A proline on a surface loop sets the character of this site: four side chains of the starting binder gather on it. The target is bacterial dTDP-4-dehydrorhamnose 3,5-epimerase, an enzyme of dTDP-rhamnose synthesis, and the binder is a 68-residue minibinder. No one has measured binding here; every structure and every effect described is the output of a structure prediction model.

Target sequence: MKAERLAIPDVILVTPPRFSDNRGFFSETYNFDAMSEAGIKLPFVQDNQSLSRQKGVVRGLHCQLAPYEQGKLVRVTRGAIWDVAVDARTGSPTYGKWVAAELSAENWSQLWVPPGFLHGFVTLEEDTEVQYKCTSLYNKASERAVIWNSPELKIDWPISESEAVLSDKDKVAPHFSEAKGWF

Starting binder sequence: RREPTAVERIIARVRRAILYYAEKLDGAASPGMARVYQFRIRYYERLLARYEAADDDDDDDDDRRRRV

The predicted pose of the binder on its target:
Amino acid sequence: MKAERLAIPDVILVTPPRFSDNRGFFSETYNFDAMSEAGIKLPFVQDNQSLSRQKGVVRGLHCQLAPYEQGKLVRVTRGAIWDVAVDARTGSPTYGKWVAAELSAENWSQLWVPPGFLHGFVTLEEDTEVQYKCTSLYNKASERAVIWNSPELKIDWPISESEAVLSDKDKVAPHFSEAKGWF
Amino acid sequence: RREPTAVERIIARVRRAILYYAEKLDGAASPGMARVYQFRIRYYERLLARYEAADDDDDDDDDRRRRV
């Protein structure tokens, strides 16, 4: 398994091997020991899947607060996304900074978004399927959101605002200034 | 008395999370859930240590002198 730390080194890009033959391929997409060696050391307790019909669907930016903080391990089984992590940890040297990666069925890469980060993505293709593992169960009371294009963050989304397709809730999420003291 | 800083509020929240999972561990329904709670406790203990170390650095050239 290949592992690479991004510019914010707590965010880790992993690419499991695929073993191909004339039937297709086999891949061990999650192995606790391999992930732990790469720096992904929290156990996962919930798996989620989404299908987004349209290109330009934006989901995020989202997190949950303590005691229900979530690390997420994100992969794509069909299509492609641009997956973003925002450092929201108070006192971090990269507070309010972000990193991103393209995740696709073609590149087979996964992104580890640790607890203390906001997470979101945009679909780069129609009919994109995203699967991700969470280190804590969903908890409604601890959910927090920041608007995807918050001016403080200056995220270089590969789409314009007019191209973005968002839920009503994500359209009206607060700016990143409201995230002060979350982590 | 002044209001707590953002860091002080975070430290308090992290301490409450440690206590929360310590209670969960005592009542764990299975060894698998006990292991999950242990990992979460270790995560929050490491987080607490980071915030407490940063807070102490502001107080002293020689560690604890200014507090006494």

The proline is target Pro67, and it lies between Ala66 and Tyr68. Binder Ala17, Tyr20 and Tyr21 on helix 1 and Tyr44 on helix 2 all pack against it in the starting model. Further along helix 2, Val36 and Phe39 cover target Pro43, while Tyr43 reaches Leu42, Glu69 and Pro115. At the other edge, Ile10 and Tyr51 meet Thr90 and the target's C-terminal Phe183. This starting design is the first current lead.

The first variant combines Arg13Tyr, Ala17Glu and Tyr51Phe. On helix 1, Arg13 packs on target Ala66 and hydrogen-bonds to the backbone of Gly181 and Trp182, and Ala17 packs on Pro67. On helix 2, Tyr51 packs on Thr90 and bonds to the backbone of Phe183. The combination is computed to be strongly unfavorable, and the current lead stays. The model settles on no reliable placement, so new contacts cannot be read. One likely contributor is Glu17, which puts a larger, charged side chain where a small one meets proline.

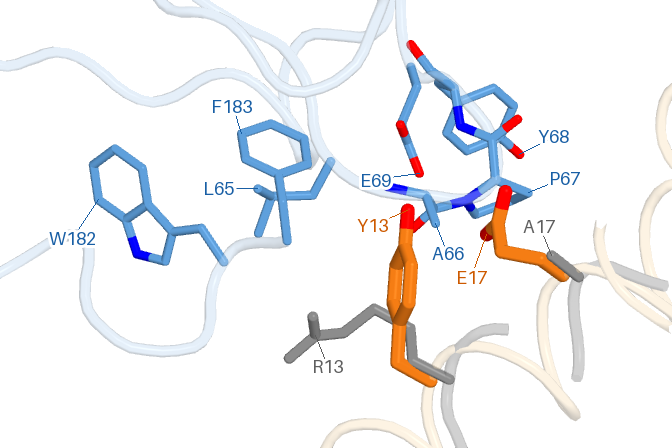
Arg13Tyr and Ala17Glu near target Ala66, Pro67, Tyr68 and Phe183, laid onto the earlier pose, with old side chains gray, new ones orange and target residues blue. Here and below, any dashes link polar atoms that lie close in one sampled model; some don't hold up in repeat predictions, and the text doesn't count them.

The next variant pairs Ile10Thr with Tyr43Gln. Ile10, on helix 1, packs on target Thr90, Gly181 and Phe183; Tyr43, on helix 2, packs on Leu42, Glu69 and Pro115 and hydrogen-bonds to Glu69. This pair is computed to be strongly unfavorable, so the current lead is unchanged. The binding pose is no longer predicted with confidence. Both swaps shrink the nonpolar surface offered to the target, which probably matters, though their shares cannot be separated.

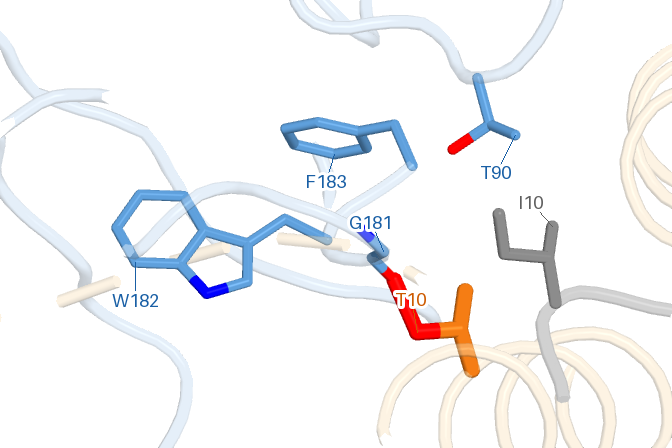
Ile10Thr beside target Thr90, Gly181, Trp182 and Phe183.

Arg13His, Phe39Lys and Tyr51Phe come together next. Arg13 and Tyr51 hold the contacts already described, and Phe39, on helix 2, packs on target Phe32 and Pro43. The trio is computed to be strongly unfavorable and is not carried forward. Again the model offers no dependable pose. A plausible factor is Lys39, which places a charge where an aromatic ring met nonpolar side chains.

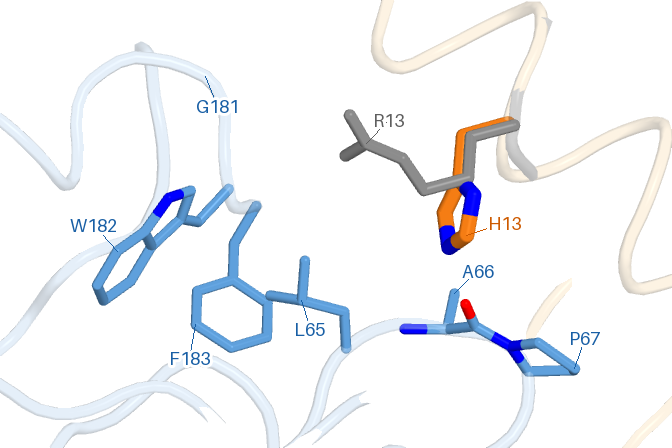
Arg13His beside target Ala66, Pro67, Gly181, Trp182 and Phe183, laid onto the earlier pose.

A further variant carries Tyr20Met and Tyr44Lys, both facing the central loop. Tyr20 packs on target Pro67 and Tyr68 and hydrogen-bonds to Tyr68; Tyr44 packs on Ala66, Pro67 and Glu69 and bonds to the backbone of Pro67. Together the swaps are computed to be strongly unfavorable, leaving the current lead in place. Where the binder would sit is uncertain. Two aromatic rings are lost beside the proline, a likely cost.

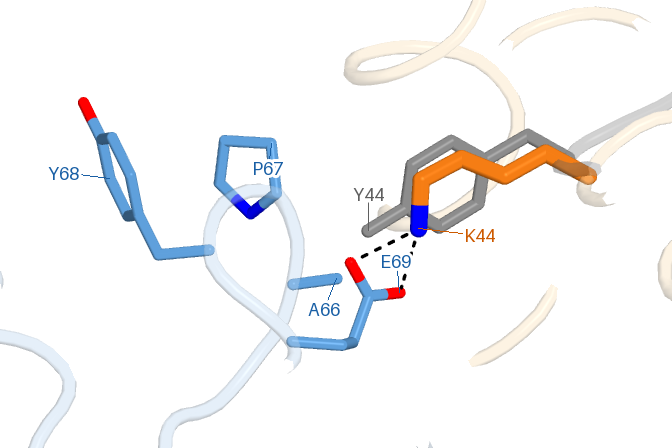
Tyr44Lys beside target Ala66, Pro67, Tyr68 and Glu69.

Ala6Ser and Arg13Lys both fall on helix 1. Ala6 only grazes target Gly181, while Arg13 packs on Ala66 and bonds to the backbone of Gly181 and Trp182. The variant is computed to be unfavorable, and the current lead stands. Lys13 keeps only the bond to the Gly181 backbone, and Ser6 makes slight contact with Thr90. Binder Arg40 gains a salt bridge with Glu69, yet Ala17 loses Pro67 and Tyr20 loses its packing on Tyr68. The weaker hold on the loop may outweigh the new salt bridge.

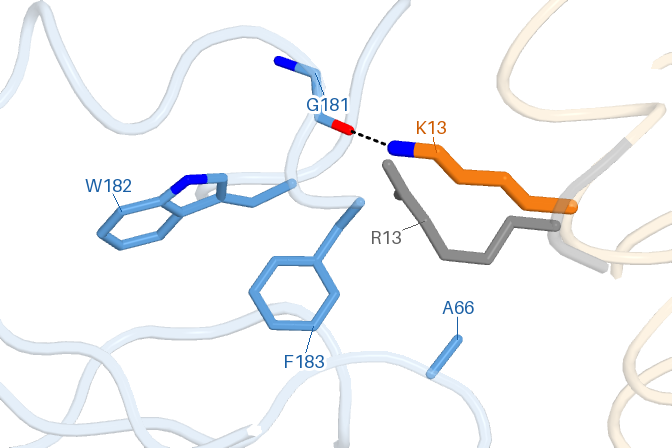
Arg13Lys beside target Ala66, Gly181, Trp182 and Phe183.

Ala17Phe is joined by Leu47His. Ala17 packs on target Pro67 from helix 1; Leu47, on helix 2, has only marginal contact with Glu69. The pair is computed to be strongly unfavorable and is set aside. No trustworthy interface emerges from the model. Phenylalanine is far bulkier than alanine, so crowding at the proline is a reasonable suspicion.

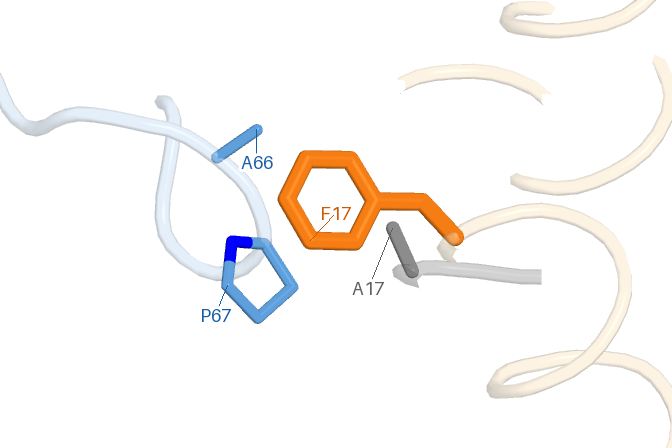
Ala17Phe beside target Ala66 and Pro67.

Three helix 2 swaps follow: Phe39Leu, Arg40Lys and Tyr44Leu. Phe39 packs on target Phe32 and Pro43, Arg40 packs on Ser136 and bonds to the backbone of Thr135, and Tyr44 covers Ala66, Pro67 and Glu69. The variant is computed to be unfavorable, so the current lead persists. Lys40 still bonds to the Thr135 backbone and adds Ser136, and Leu39 keeps Pro43. Leu44, however, retains only a faint touch on Glu69, and Tyr43 loses its hydrogen bond there. Leucine probably cannot replace what the tyrosine ring and hydroxyl provide.

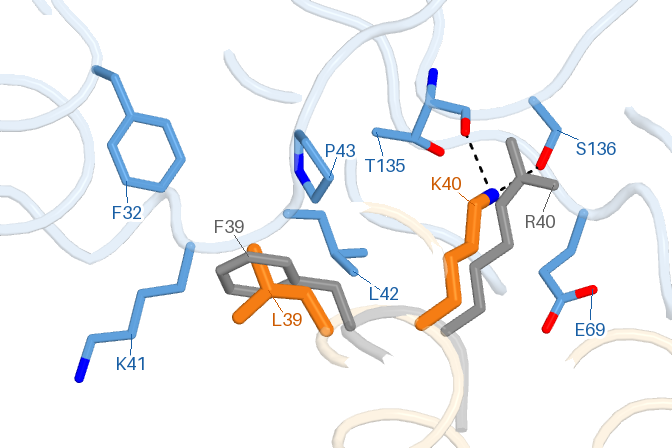
Phe39Leu and Arg40Lys beside target Phe32, Leu42, Pro43, Thr135 and Ser136.

Phe39Ile and Tyr44Met revisit two of these positions, where the original rings pack on target Phe32 and Pro43 and on Ala66, Pro67 and Glu69. This variant too is computed to be unfavorable, with no change of lead. Ile39 holds only Pro43, and Met44 only Glu69; Val36 also loses Val45, while Arg13 picks up Leu65. The lost aromatic contact with Pro67 is a likely part of the penalty.

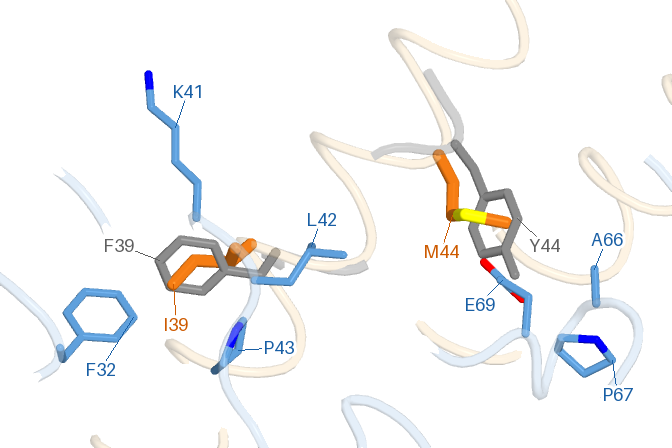
Tyr44Met and Phe39Ile beside target Phe32, Pro43, Ala66, Pro67 and Glu69.

Leu47Arg and Arg50Glu alter the outer part of helix 2. Leu47 scarcely meets target Glu69, and Arg50 sits near Arg89, which carries the same charge. The pair is computed to be favorable and becomes the current lead. Arg47 now hydrogen-bonds to the backbone of Phe183, while Glu50 has no lasting contact. A new polar contact and the removal of a like-charge clash both fit the gain, but the two are not tested apart.

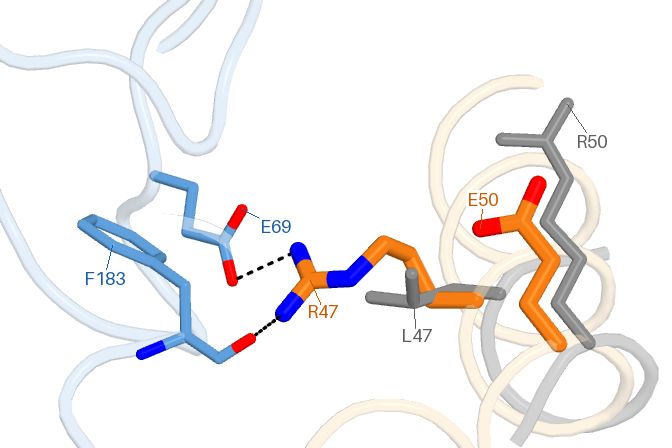
Leu47Arg and Arg50Glu beside target Glu69 and Phe183.

On this new lead, Ala6Ser is combined with Tyr51Glu. Ala6 packs on target Lys180, and Tyr51 packs on Phe183 and bonds to its backbone. The combination is computed to be unfavorable and is dropped. Ser6 makes only light contact with Thr90, Lys180 and Gly181, and Glu51 with Gly91 and Phe183. Exchanging an aromatic ring for a charged group likely forfeits the packing on Phe183.

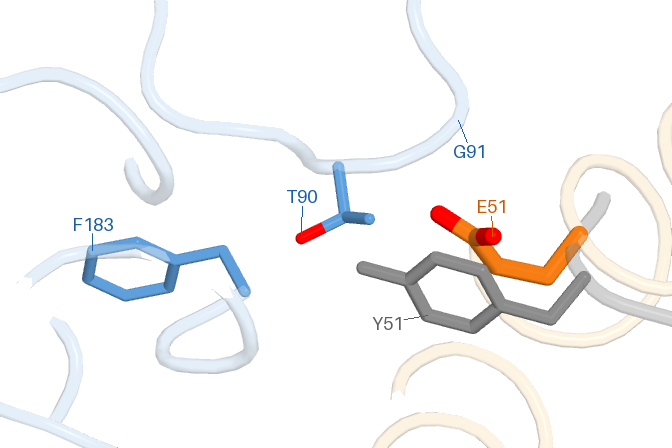
Tyr51Glu beside target Thr90, Gly91 and Phe183.

Arg40Asp and Arg47Lys change two helix 2 arginines, which hydrogen-bond to the target backbone at Thr135 and Phe183 respectively. The variant is computed to be strongly unfavorable, and the current lead remains. The modelled pose loses its certainty. Asp40 is shorter than arginine and reverses its charge, so loss of the Thr135 contact is a fair guess.

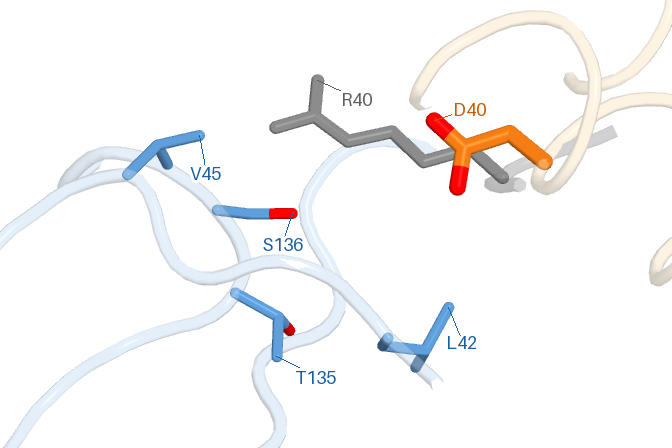
Arg40Asp beside target Leu42, Val45, Thr135 and Ser136, laid onto the earlier pose.

Tyr21Trp, Phe39Ala and Tyr51Leu arrive together. Tyr21, on helix 1, packs on target Pro67 and bonds to its backbone; on helix 2, Phe39 packs on Phe32 and Pro43, and Tyr51 contacts Phe183. The trio is computed to be favorable and takes over as the current lead. Trp21 keeps both Pro67 contacts and adds Tyr68, Ala39 stays on Pro43, and Leu51 packs on Thr90. Arg47 also gains the Thr90 backbone. The larger aromatic surface of tryptophan may help, though no swap is isolated.

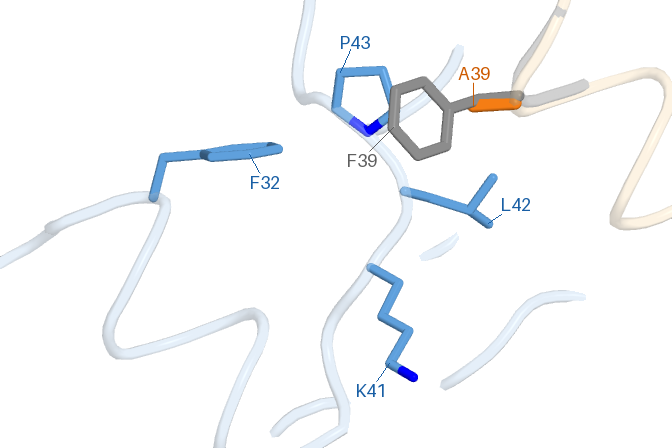
Phe39Ala beside target Phe32, Lys41, Leu42 and Pro43.

Arg35Tyr, on helix 2, and Asp63Arg, in the C-terminal loop, replace residues with no steady target contact. The variant is computed to be neutral, neither favorable nor unfavorable, and is not adopted. Tyr35 now packs on target Phe32 and Pro43, while Arg63 touches nothing. The contacts do not explain why the added packing brings no gain.

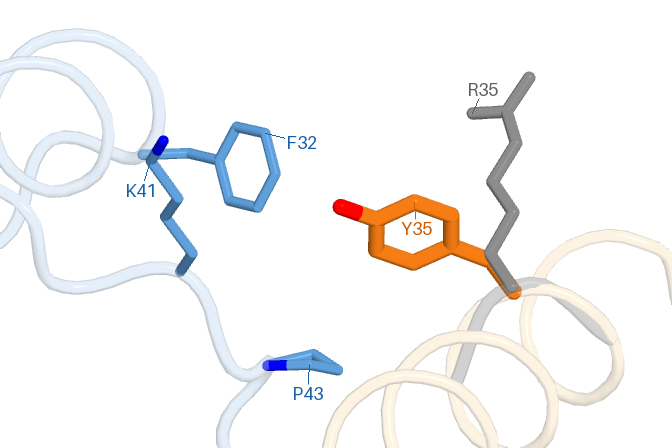
Arg35Tyr beside target Phe32, Lys41 and Pro43.

Val7Thr, on helix 1, accompanies Arg67Leu in the C-terminal loop. Val7 lightly touches target Thr90, and Arg67 has no steady contact. The result is computed to be neutral, and the current lead is kept. Thr7 repeats the light touch and Leu67 stays free, which suits a pair of positions at the margin.

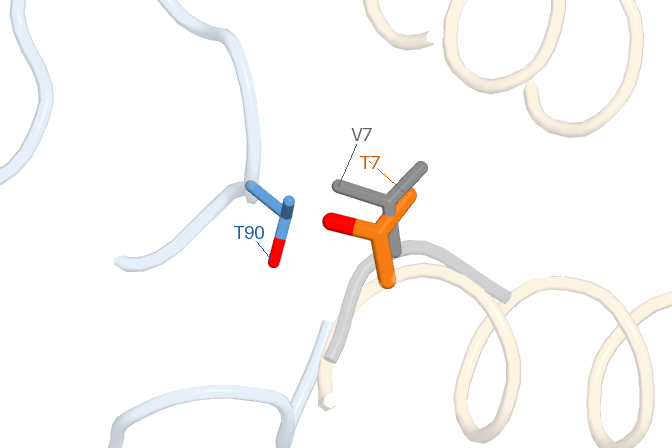
Val7Thr beside target Thr90.

Ile10Pro, Ala39Gly and Arg47Tyr make up another variant. Ile10 packs on target Thr90, Gly181 and Phe183, Ala39 on Pro43, and Arg47 on Arg89 while bonding to the Thr90 backbone. The set is computed to be strongly unfavorable and goes no further. The model cannot place the binder reliably. Proline and glycine both tend to disturb helices, a probable cause here.

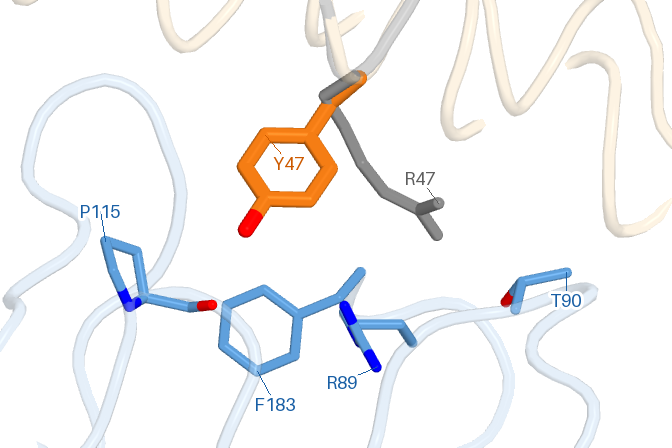
Arg47Tyr beside target Arg89, Thr90, Pro115 and Phe183, laid onto the earlier pose.

Arg13Ala and Tyr20His remove two polar contacts from helix 1: Arg13 bonds to the backbone of target Gly181 and Trp182, and Tyr20 to Tyr68. Even so, the variant is computed to be neutral, and the current lead stays. Ala13 just grazes Ala66, His20 still packs on Pro67, and Ala6 gains Lys180. Neither lost hydrogen bond seems essential in this context.

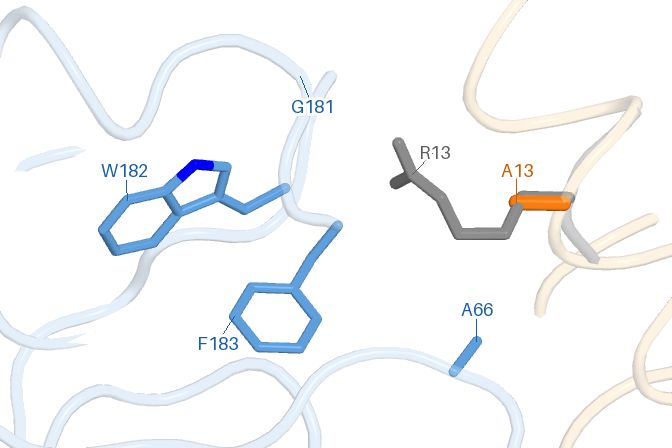
Arg13Ala beside target Ala66, Gly181, Trp182 and Phe183.

Ala17Leu, Tyr20Arg and Tyr44Thr all bear on the central loop. Ala17 and Tyr20 pack on target Pro67, and Tyr44 packs on Ala66, Pro67 and Glu69 and bonds to the backbone of Pro67 and Glu69. The variant is computed to be strongly unfavorable and is rejected. Leu17 and Arg20 still reach Pro67, but Thr44 reaches nothing, and Trp21 loses its bond to the Pro67 backbone and its packing on Tyr68. Threonine is probably too small to do tyrosine's work.

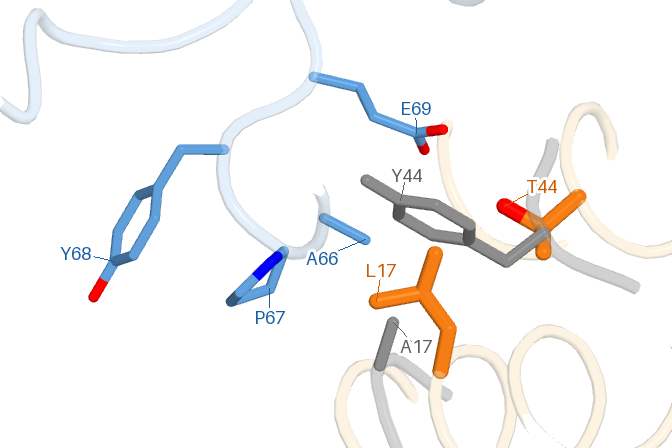
Tyr44Thr and Ala17Leu beside target Ala66, Pro67, Tyr68 and Glu69.

Ala6Ile and Ala39Leu enlarge two small side chains, the first scarcely touching target Lys180 and the second packing on Pro43. The variant is computed to be neutral, and the current lead is retained. Ile6 now packs on Lys180 and Leu39 stays on Pro43, but Val36 loses Val45. Gains and losses may roughly cancel.

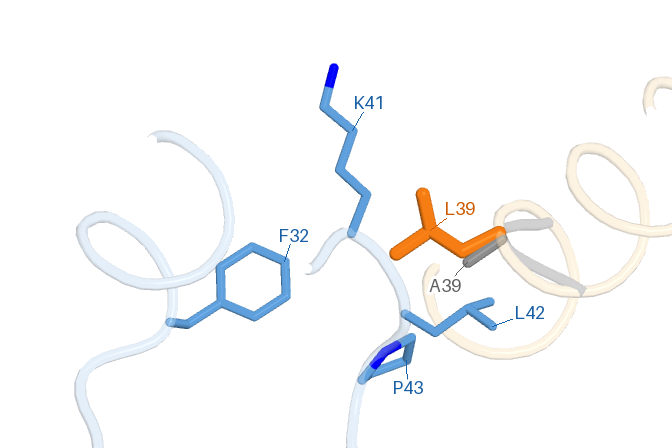
Ala39Leu beside target Phe32, Lys41, Leu42 and Pro43.

The overall best is therefore the lead carrying Leu47Arg, Arg50Glu, Tyr21Trp, Phe39Ala and Tyr51Leu, computed to be strongly favorable relative to the start.

Final binder sequence: RREPTAVERIIARVRRAILYWAEKLDGAASPGMARVYQARIRYYERRLAELEAADDDDDDDDDRRRRV

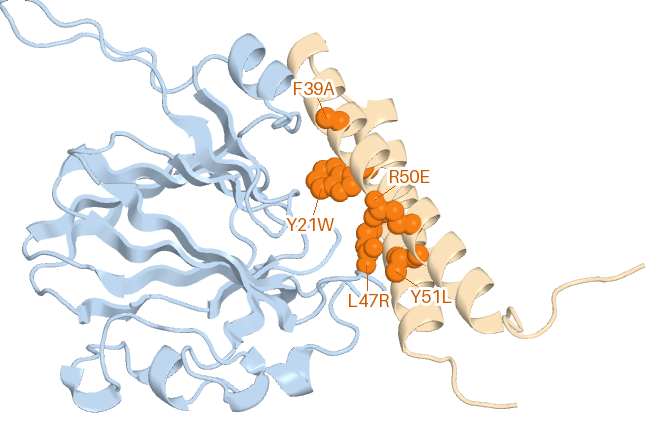
The whole final complex, with the target pale blue, the binder pale orange and the changed side chains as orange spheres.

What the predictions favor is an aromatic grip on the Ala66–Glu69 loop. Tyr44 is the clearest case: Lys, Leu, Met and Thr there all occur in unfavorable variants, though always with other swaps. Trp21 belongs to the best design, and position 17 appears to want a small residue, since Glu, Phe and Leu occur only in strongly unfavorable combinations. Ile10 supplies nonpolar contact near Thr90 and Phe183, and Tyr43 does so near Leu42 and Pro115; the few replacements tried there fare badly, in company. Arginine suits positions 40 and 47, where it reaches the target backbone. Against Pro43, position 39 accepts Ala or Leu in the final context, and position 51 works as Leu beside Thr90. Positions 13 and 20 tolerate Ala and His together, so their polar contacts look dispensable. The things to avoid are bulk at position 17, loss of the ring at position 44, helix-disturbing residues within the interface, and, more tentatively, positive charge near target Arg89 at position 50.